# Side-chain swaps in an antibody Fv against an IDEAL domain-containing protein

Target, an IDEAL domain-containing protein or one domain of it: MHPEVDDFIEVTSEAHPQNGLIGRVVAASLNKVTVNLYGSEVILSESLIRVRAKLGTRAHALLNLKSMMWDMDSLDDIGLYVLMDIALWMRDYDWCKEIYQRMVKAG

Starting Fv: VH: EVQLLESGGGLVQPGGSLRLSCAASGFTLSKRVMSWVRQAPGKGLEWVSSIQPPGGLTYYADSVKGRFTISRDNSKNTLYLQMNSLRAEDTAVYYCARNALGMFTTKRGKEVWGQGTTVTVSS VL: QAVLTQPASLSASPGASASLTCTLRSGLDVGDHSIYWYQQKPGSPPQYLLRYISDSNKQQGSGVPSRFSGSKDASANAGILLISGLQSEDEADYYCMILYDNGKVFGGGTKLTVL

Predicted structure:
Amino acid sequence: MHPEVDDFIEVTSEAHPQNGLIGRVVAASLNKVTVNLYGSEVILSESLIRVRAKLGTRAHALLNLKSMMWDMDSLDDIGLYVLMDIALWMRDYDWCKEIYQRMVKAG
Amino acid sequence: EVQLLESGGGLVQPGGSLRLSCAASGFTLSKRVMSWVRQAPGKGLEWVSSIQPPGGLTYYADSVKGRFTISRDNSKNTLYLQMNSLRAEDTAVYYCARNALGMFTTKRGKEVWGQGTTVTVSS
Amino acid sequence: QAVLTQPASLSASPGASASLTCTLRSGLDVGDHSIYWYQQKPGSPPQYLLRYISDSNKQQGSGVPSRFSGSKDASANAGILLISGLQSEDEADYYCMILYDNGKVFGGGTKLTVL
């Protein structure tokens, strides 16, 4: 599957120090991609990655929500409440604790 | 409002050790790529080390591998550089810097640098 | 052999343009790299100016005037920083940087003098 801008990818080269990291495609050409890997911008050959979630899929939406929660300081109370419902639905209680701590701080 | 403040520089003998600190405010340090960059007197910039989420992957310039250790204390929102086996060529102003990108952002934000702390290695 | 080579100095007149080059060593292809540019004035930390990958993928740093722009010269294997409409405050040291070998590599820097 060919990576396109805004897709999520995974680094698959065992020799690469960032092997296994998830990243977001910032730019794509014929056989190279520029990827944001947890804040580190890198150019990788398509042979060193695989597409993990295409833009427009449910998997992409879930990864995008996780990335938005990475900096919870930017969410208002309504946004935090929505994310708590999602985290509870997923039974991700560690994430619930982080959201709760943010709600109490904002309160 | 994002600020970085380095400290811990000073005069040290060759072979000595020193720990630099970089206190961060206005953001969560453990969620960003953080770097140390140094500049010897009258010379150019030299990248020293970086630490990257998740979990804290670390990277070092060849010139400091095995002697320097980058780390962070998330409870204090502080970045460290432990410098051992110091040499005269390690004499420099040491800057800490925050990368412009968040976890999966597609737009670069502001790259932030501290004012630097001076390390002098002299016998 | 240095990974990035920059000329040590460059002079230009106020109102003119300056073209600062950052040449990658043989074995590296400028088309494969994001080129980052930094400005440093005496006594101050460096400031990020811009990043250039291609005309469709570039980014100006916050508050950086539009007269600063990036490009690449593939035949010279070089990144280029163009500063048009030079002003006296543009007199500074300029560094390029690429991500290389799991880290960052800076060029040696160019001192720009505005006469």
């Amino acid at each position: 599957m060919h990576p396109e801008v805004d897709d999520f990818i995974e680094v698959t080269s065992e020799a690469h120090p960032q092997n296994g990291l998830i990243g977001r495609v910032v730019a794509a050409s014929l056989n190279k991609v520029t990827v944001n890997l947890y804040g580190s911008e890198v150019i990788l050959s398509e042979s060193l990655i695989r597409v993990r979630a295409k833009l427009g899929t449910r998997a992409h939406a879930l990864l995008n929500l996780k990335s938005m929660m990475w900096d919870m300081d930017s969410l208002d109370d309504i946004g935090l409440y929505v994310l708590m419902d999602i985290a509870l639905w997923m039974r991700d209680y560690d994430w619930c604790k982080e959201i709760y701590q943010r709600m109490v701080k904002a309160g | 409002e994002v600020q970085l403040l380095e400290s811990g520089g000073g005069l040290v003998q060759p072979g000595g050790s020193l720990r630099l600190s970089c206190a961060a405010s206005g953001f969560t340090l453990s969620k960003r790529v953080m770097s140390w960059v140094r500049q010897a007197p009258g010379k150019g910039l030299e990248w020293v080390s970086s630490i990257q989420p998740p979990g804290g992957l670390t990277y070092y310039a060849d010139s400091v591998k095995g002697r320097f250790t980058i780390s962070r204390d998330n409870s204090k929102n502080t970045l460290y550089l432990q410098m051992n086996s110091l040499r005269a060529e390690d004499t420099a102003v040491y800057y800490c810097a925050r990368n412009a990108l968040g976890m999966f952002t597609t737009k670069r934000g502001k790259e932030v640098w501290g004012q630097g702390t001076t390390v002098t290695v002299s016998s | 052999q240095a990974v990035l080579t920059q000329p040590a100095s460059l002079s230009a007149s106020p109102g003119a343009s300056a073209s600062l080059t950052c040449t990658l060593r043989s074995g590296l292809d400028v088309g494969d790299h994001s080129i980052y540019w930094y400005q440093q004035k005496p006594g101050s930390p460096p400031q990020y100016l811009l990043r250039y990958i291609s005309d469709s993928n570039k980014q100006q740093g916050s508050g950086v005037p539009s007269r600063f722009s990036g490009s690449k010269d593939a035949s010279a294997n070089a990144g280029i920083l163009l500063i048009s409409g030079l002003q006296s405050e543009d007199e500074a040291d300029y560094y390029c940087m690429i991500l290389y070998d799991n880290g960052k590599v800076f060029g040696g820097g160019t001192k720009l003098t505005v006469l």

The site spanned strands carrying target K32, N36, E41 and I43, loops around Q18 and G39, and a helical stretch including S67, W70 and D71, with D73 just beyond. Binder residues are labelled heavy or light, and numbering is sequential along each chain. All structures and binding changes came from computer prediction rather than experiment.

## Round 1: heavy P54L

Heavy P54, in CDR-H2, rested against target L21 and Y38. With leucine there, predicted affinity was lower, and the starting design was kept. The leucine met target W70 instead, and heavy Q52 and G102 lost hydrogen bonds to the target backbone. Proline's compact, rigid ring probably helped position the loop.

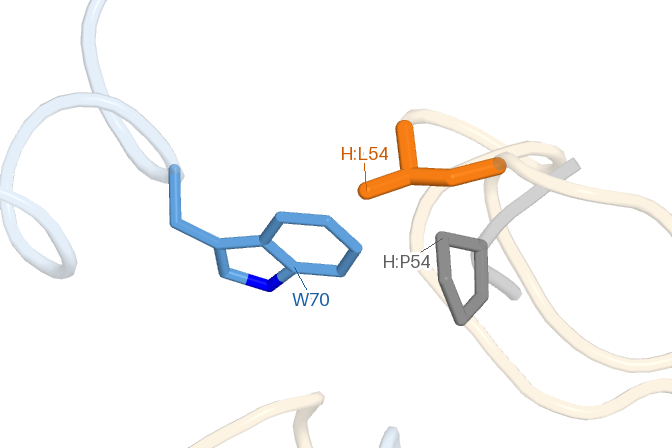
Heavy P54L near target W70, with the old binder laid onto the new pose, the old side chain gray, the new one orange and the target blue. Throughout, dashed lines are the polar contacts of just the one model drawn; the text counts only contacts that most of the models share.

## Round 2: heavy K31T and L101N

Heavy K31, in CDR-H1, touched and hydrogen-bonded to target W70, while heavy L101, in CDR-H3, lay against target N36, G39 and E41. The pair was computed to be favorable and became the best design so far.

Threonine still touched target W70, asparagine hydrogen-bonded to target E41, and heavy V2, F27 and R32 gained contacts around target D71 and D73. An amide plausibly suited the polar patch, but this round could not separate the swaps.

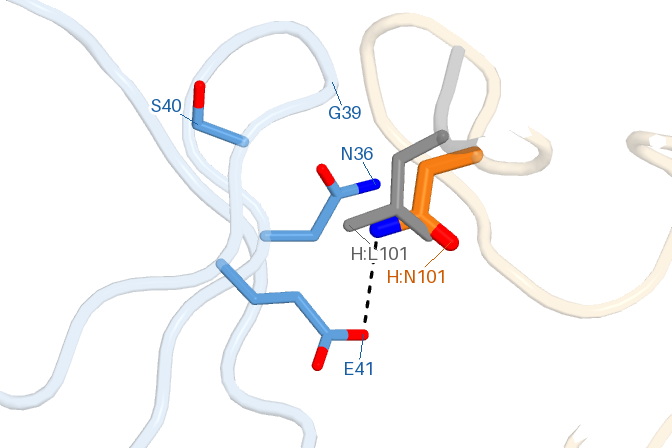
Heavy L101N beside target N36, G39, S40 and E41.

## Round 3: heavy N101L

Heavy N101, which touched target G39 and bonded to E41, reverted to leucine while heavy T31 stayed. Predicted binding was greatly reduced, so asparagine was retained. Leucine contacted the same target residues without the hydrogen bond. This isolated heavy position 101 and suggested that a greasy side chain was costly beside a carboxylate.

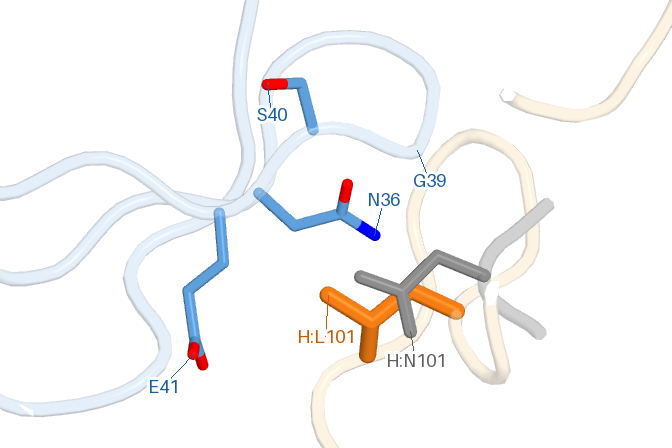
Heavy N101L with target N36, G39, S40 and E41.

## Round 4: heavy F27K and N101Y

Heavy F27, in CDR-H1, leaned on target D73, and heavy N101 engaged target G39 and E41. The variant ranked lower and was dropped. Lysine still reached target D73, while tyrosine touched target N36 and bonded to E41, but heavy R32 lost its salt bridge to target D73. The ring may have been too bulky, though either swap could have been responsible.

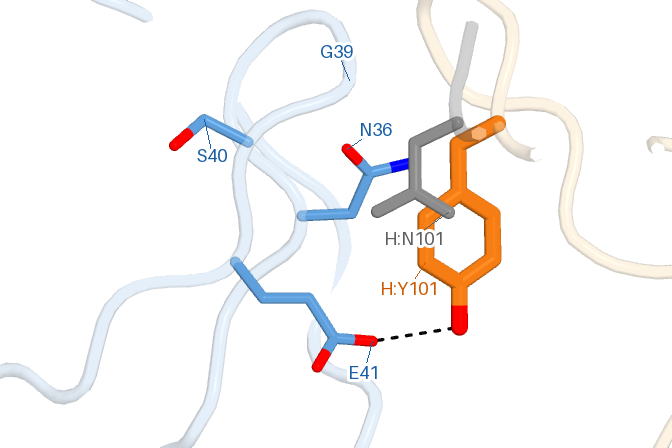
Heavy N101Y near target N36, G39, S40 and E41.

## Round 5: heavy M103I and F104I

In CDR-H3, heavy M103 lay against target Y38 and W70, and heavy F104 nestled among target F8, I22, Y38 and S67. The predicted effect was negative, and neither swap was kept. Heavy I103 touched target R24 and N36 instead, while heavy I104 only grazed target S67. Shorter, branched side chains probably could not fill the same largely hydrophobic surface.

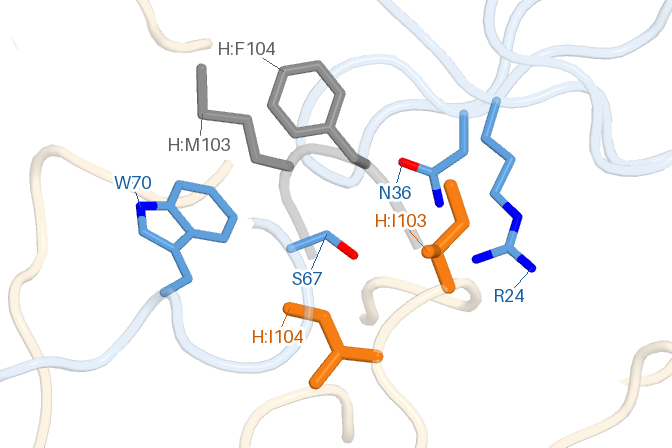
Heavy M103I and F104I with target R24, N36, S67 and W70, the old binder laid onto the new pose.

## Round 6: heavy N101L and light H33F

Heavy N101 contacted target G39 and E41, and light H33, in CDR-L1, rested on target I43. Predicted affinity was much lower, so both swaps were discarded. Leucine lay against target N36, G39 and E41, and phenylalanine scarcely reached target I43. Since leucine alone had caused a large drop, the light swap's share remained unclear.

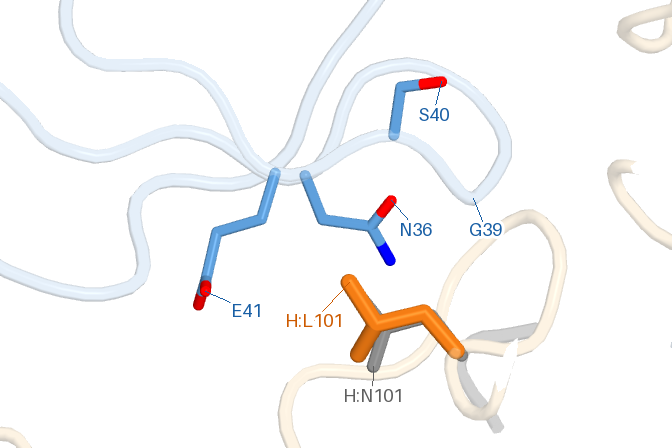
Heavy N101L alongside target N36, G39, S40 and E41.

## Round 7: heavy F104N

Heavy F104 set its ring among target F8, I22, Y38 and S67, with backbone hydrogen bonds to target R24 and D71. Asparagine was computed to be strongly unfavorable, and phenylalanine stayed. The binder shifted, leaving the new residue touching and bonding to target D71. A small polar group apparently could not replace the ring as a hydrophobic anchor.

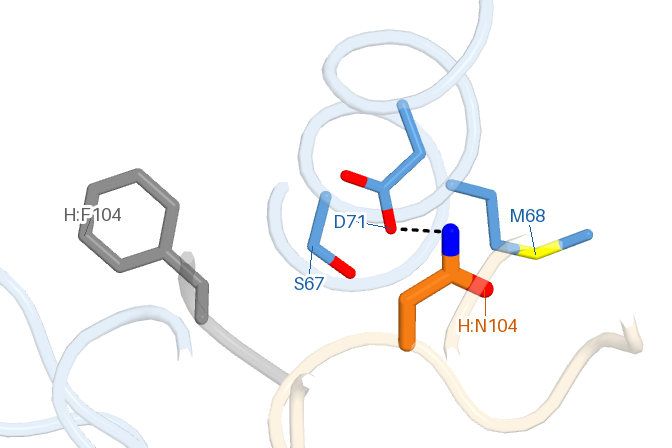
Heavy F104N with target S67, M68 and D71, the old binder laid onto the new pose.

## Round 8: heavy R32K and light S34G

Heavy R32, in CDR-H1, bonded to the backbone of target D71 and formed a salt bridge with D73. Light S34, in CDR-L1, hydrogen-bonded to target E41. The pair ranked far lower and was set aside.

Lysine bonded to the backbone of target W70 and D71 without the salt bridge, and glycine hardly touched target E41. Losing the serine hydroxyl may have mattered, but neither swap was tested alone.

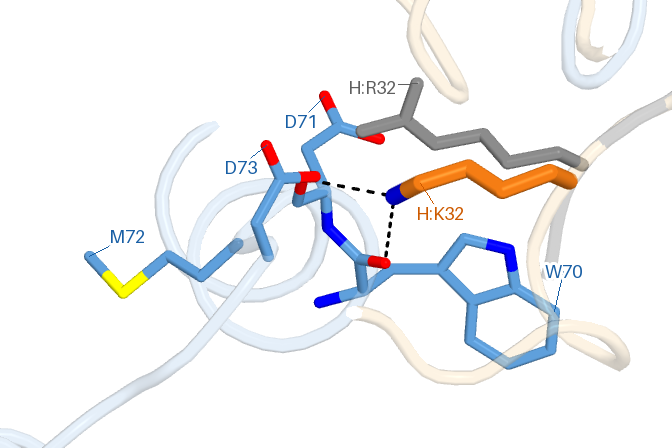
Heavy R32K near target W70, D71, M72 and D73.

## Round 9: heavy N101G

This swap removed the side chain of heavy N101, which touched target G39 and bonded to E41. Predicted binding was essentially unchanged, and asparagine stayed. Glycine merely brushed target G39, so the hydrogen bond looked dispensable. Asparagine's advantage over leucine probably came mostly from removing hydrophobic bulk.

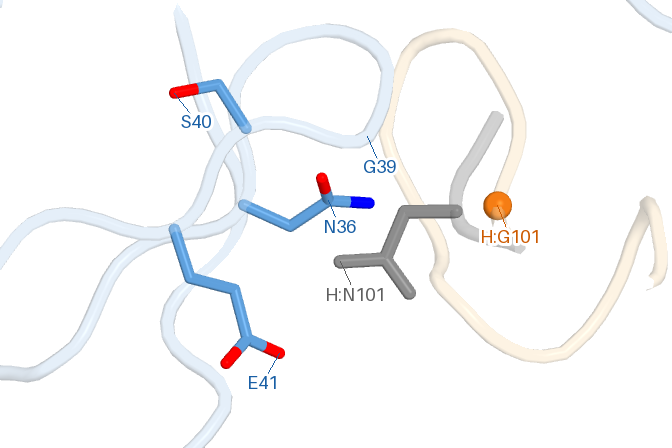
Heavy N101G beside target N36, G39, S40 and E41.

## Round 10: heavy G26R and N99Y

Heavy G26, in CDR-H1, and heavy N99, in CDR-H3, made only glancing contact with target D73 and G39, respectively. Together the swaps had a negative predicted effect and were dropped. Arginine remained marginal, while tyrosine settled against target G39. The contacts did not explain the decline.

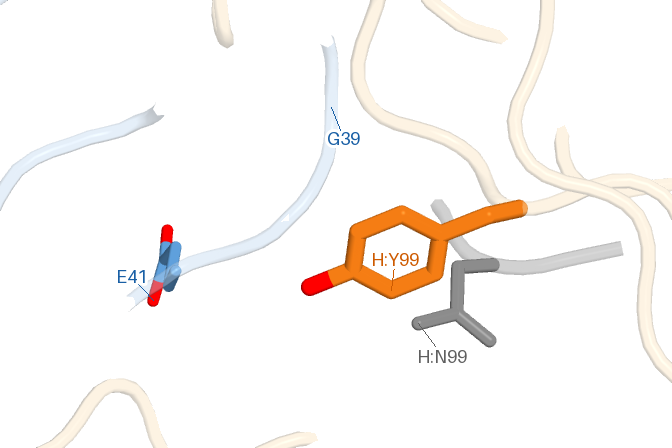
Heavy N99Y with target G39 and E41.

## Round 11: light D32Y

Light D32, in CDR-L1, formed a salt bridge with target K32, touched I43 and bonded through its backbone to T34. Predicted affinity was lower with tyrosine, so aspartate remained. Tyrosine kept contact with those target residues and added a hydrogen bond to target S29. The lost charge pair or the added bulk may have outweighed that gain.

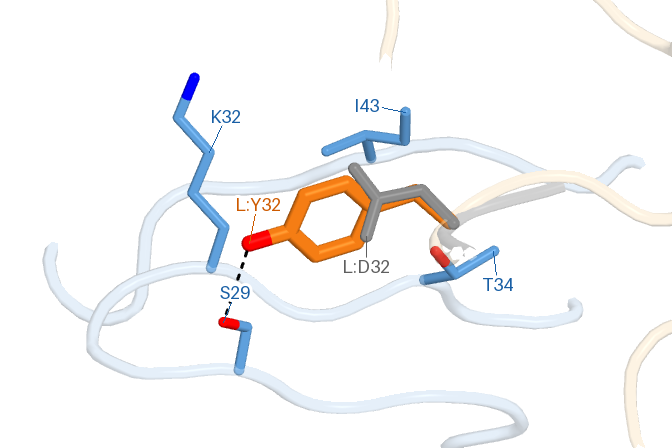
Light D32Y among target S29, K32, T34 and I43.

## Round 12: heavy T105R

Heavy T105, in CDR-H3, sat against target D71 and bonded to it through its backbone. The swap sharply reduced predicted binding and was rejected. Despite its opposite charge to that aspartate, arginine found no stable partner, and heavy V2, F27 and R32 lost contacts nearby. The long side chain probably did not fit.

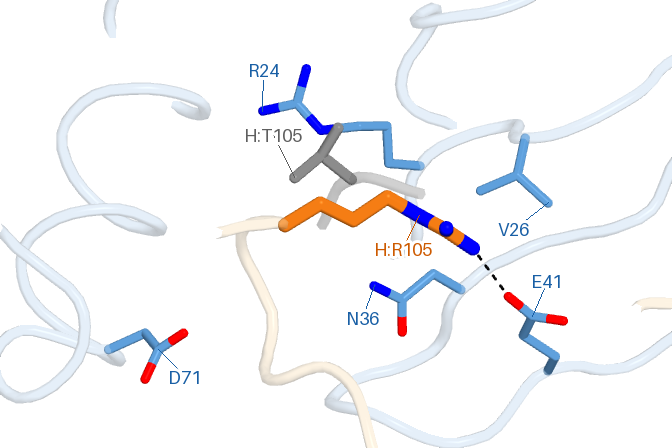
Heavy T105R with target R24, V26, N36, E41 and D71.

## Round 13: light S34K and L99R

Light S34 hydrogen-bonded to target E41, and light L99, in CDR-L3, lay against target S40 and E41. The combination was computed to be highly unfavorable and was not kept. The binder could not be placed reliably, leaving its contacts unknown. Two long, positive side chains may have crowded the space around the glutamate.

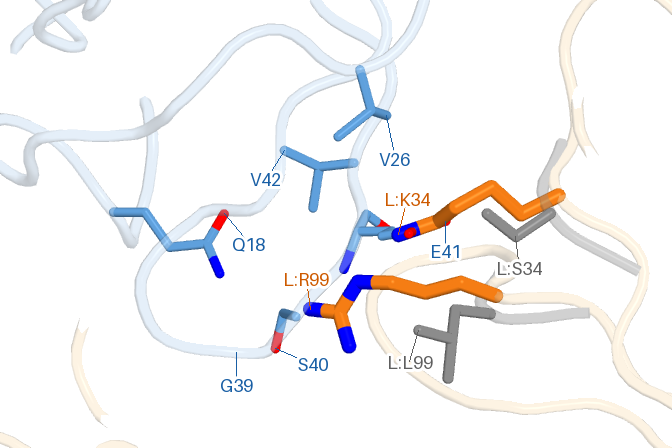
Light S34K and L99R, laid onto the earlier design's pose, near target G39, S40, E41 and V42.

## Round 14: heavy G55R

Heavy G55, in CDR-H2, had no consistent contact with the target. With arginine, predicted affinity was higher, and this replaced the round 2 variant as the best design so far.

Arginine hydrogen-bonded to the backbone of target P17 and N19 and lay along Q18 and L21, while heavy L57 also reached target P17. Its length and hydrogen-bond donors likely suited the loop's carbonyls, outweighing bonds lost by heavy Q52 and Y59.

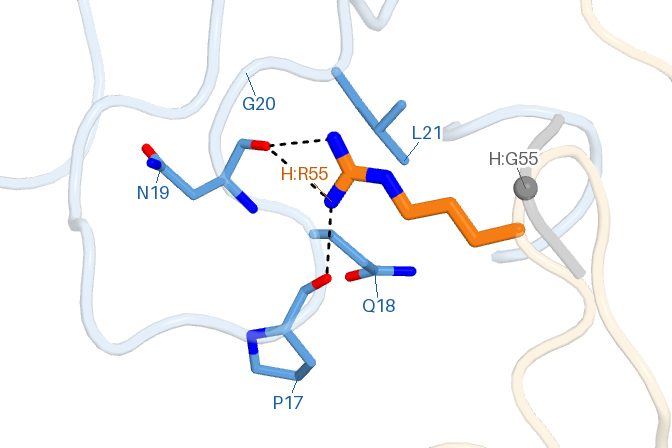
Heavy G55R beside target P17, Q18, N19, G20 and L21.

## Round 15: heavy T31K

Heavy T31, which touched target W70 and bonded to it through its backbone, reverted to lysine. Predicted binding improved, and the swap was carried forward.

Lysine made the same contacts. Heavy T28 gained a bond to target D73 and heavy V33 touched target S40, while heavy F27 and R32 lost their contacts around target D71 and D73. This exchange offered no clear explanation, but the result suggested that threonine had not driven the gain in round 2.

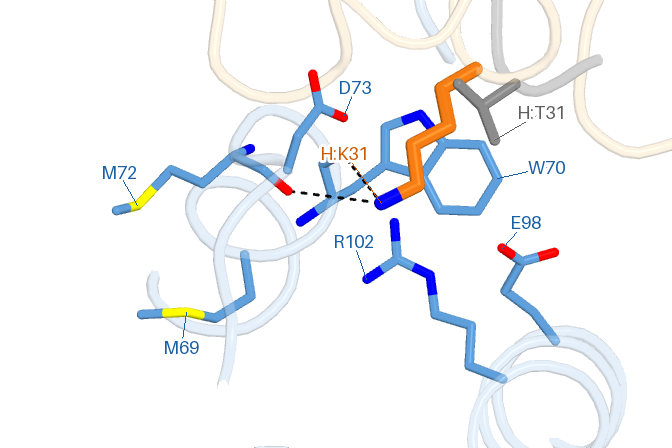
Heavy T31K near target M69, W70, M72 and D73.

## Round 16: light D32S and L99H

Light D32 paired with target K32 and contacted T34 and I43, while light L99 touched target E41. The variant ranked about the same and was not adopted. Serine gave up the contact with target K32, and histidine touched target S40 and E41, bonding to the latter's backbone. The swaps may have offset each other, or each may have mattered little.

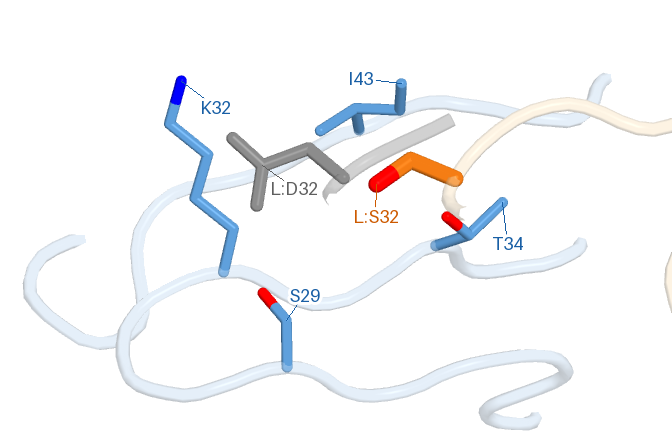
Light D32S with target S29, K32, T34 and I43.

## The resulting design and what the target wants

The overall best came from round 15: VH: EVQLLESGGGLVQPGGSLRLSCAASGFTLSKRVMSWVRQAPGKGLEWVSSIQPPRGLTYYADSVKGRFTISRDNSKNTLYLQMNSLRAEDTAVYYCARNANGMFTTKRGKEVWGQGTTVTVSS VL: QAVLTQPASLSASPGASASLTCTLRSGLDVGDHSIYWYQQKPGSPPQYLLRYISDSNKQQGSGVPSRFSGSKDASANAGILLISGLQSEDEADYYCMILYDNGKVFGGGTKLTVL

It differed from the start only by heavy G55R and L101N, yet ranked far higher, and its interface was predicted with confidence.

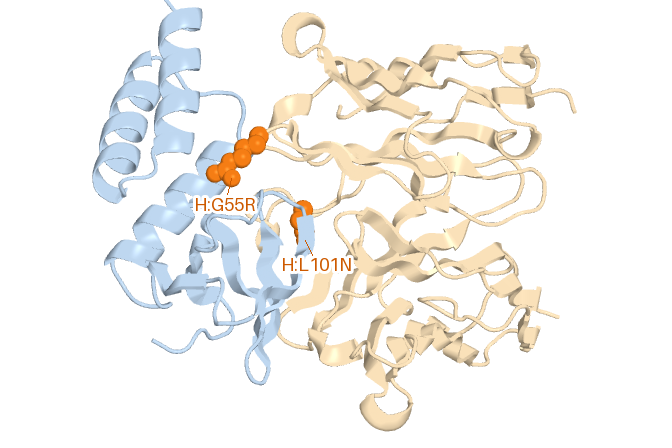
The final complex, with the target pale blue, the binder pale orange and side chains that differ from the start as orange spheres.

The predictions favored a hydrophobic centre, with heavy M103 against target Y38 and W70 and, most clearly, an aromatic ring at heavy 104, which ended against target N64, S67 and M68. Around it they favored proline at heavy 54, arginine at heavy 55 to reach the target's P17 to N19 loop, and lysine over threonine at heavy 31. Beside target E41, heavy 101 did best with asparagine or glycine. Light D32, S34 and L99 held the target strands, although evidence for the last two came only from paired swaps, and serine at light 32 with histidine at light 99 was tolerated.

The predictions disfavored leucine at heavy 54 or 101, asparagine at heavy 104 and tyrosine at light 32. They also disfavored arginine at heavy 105 and long positive side chains together at light 34 and 99, despite the acidic target residues nearby. Opposite charge alone seemed a poor guide without room for the side chain.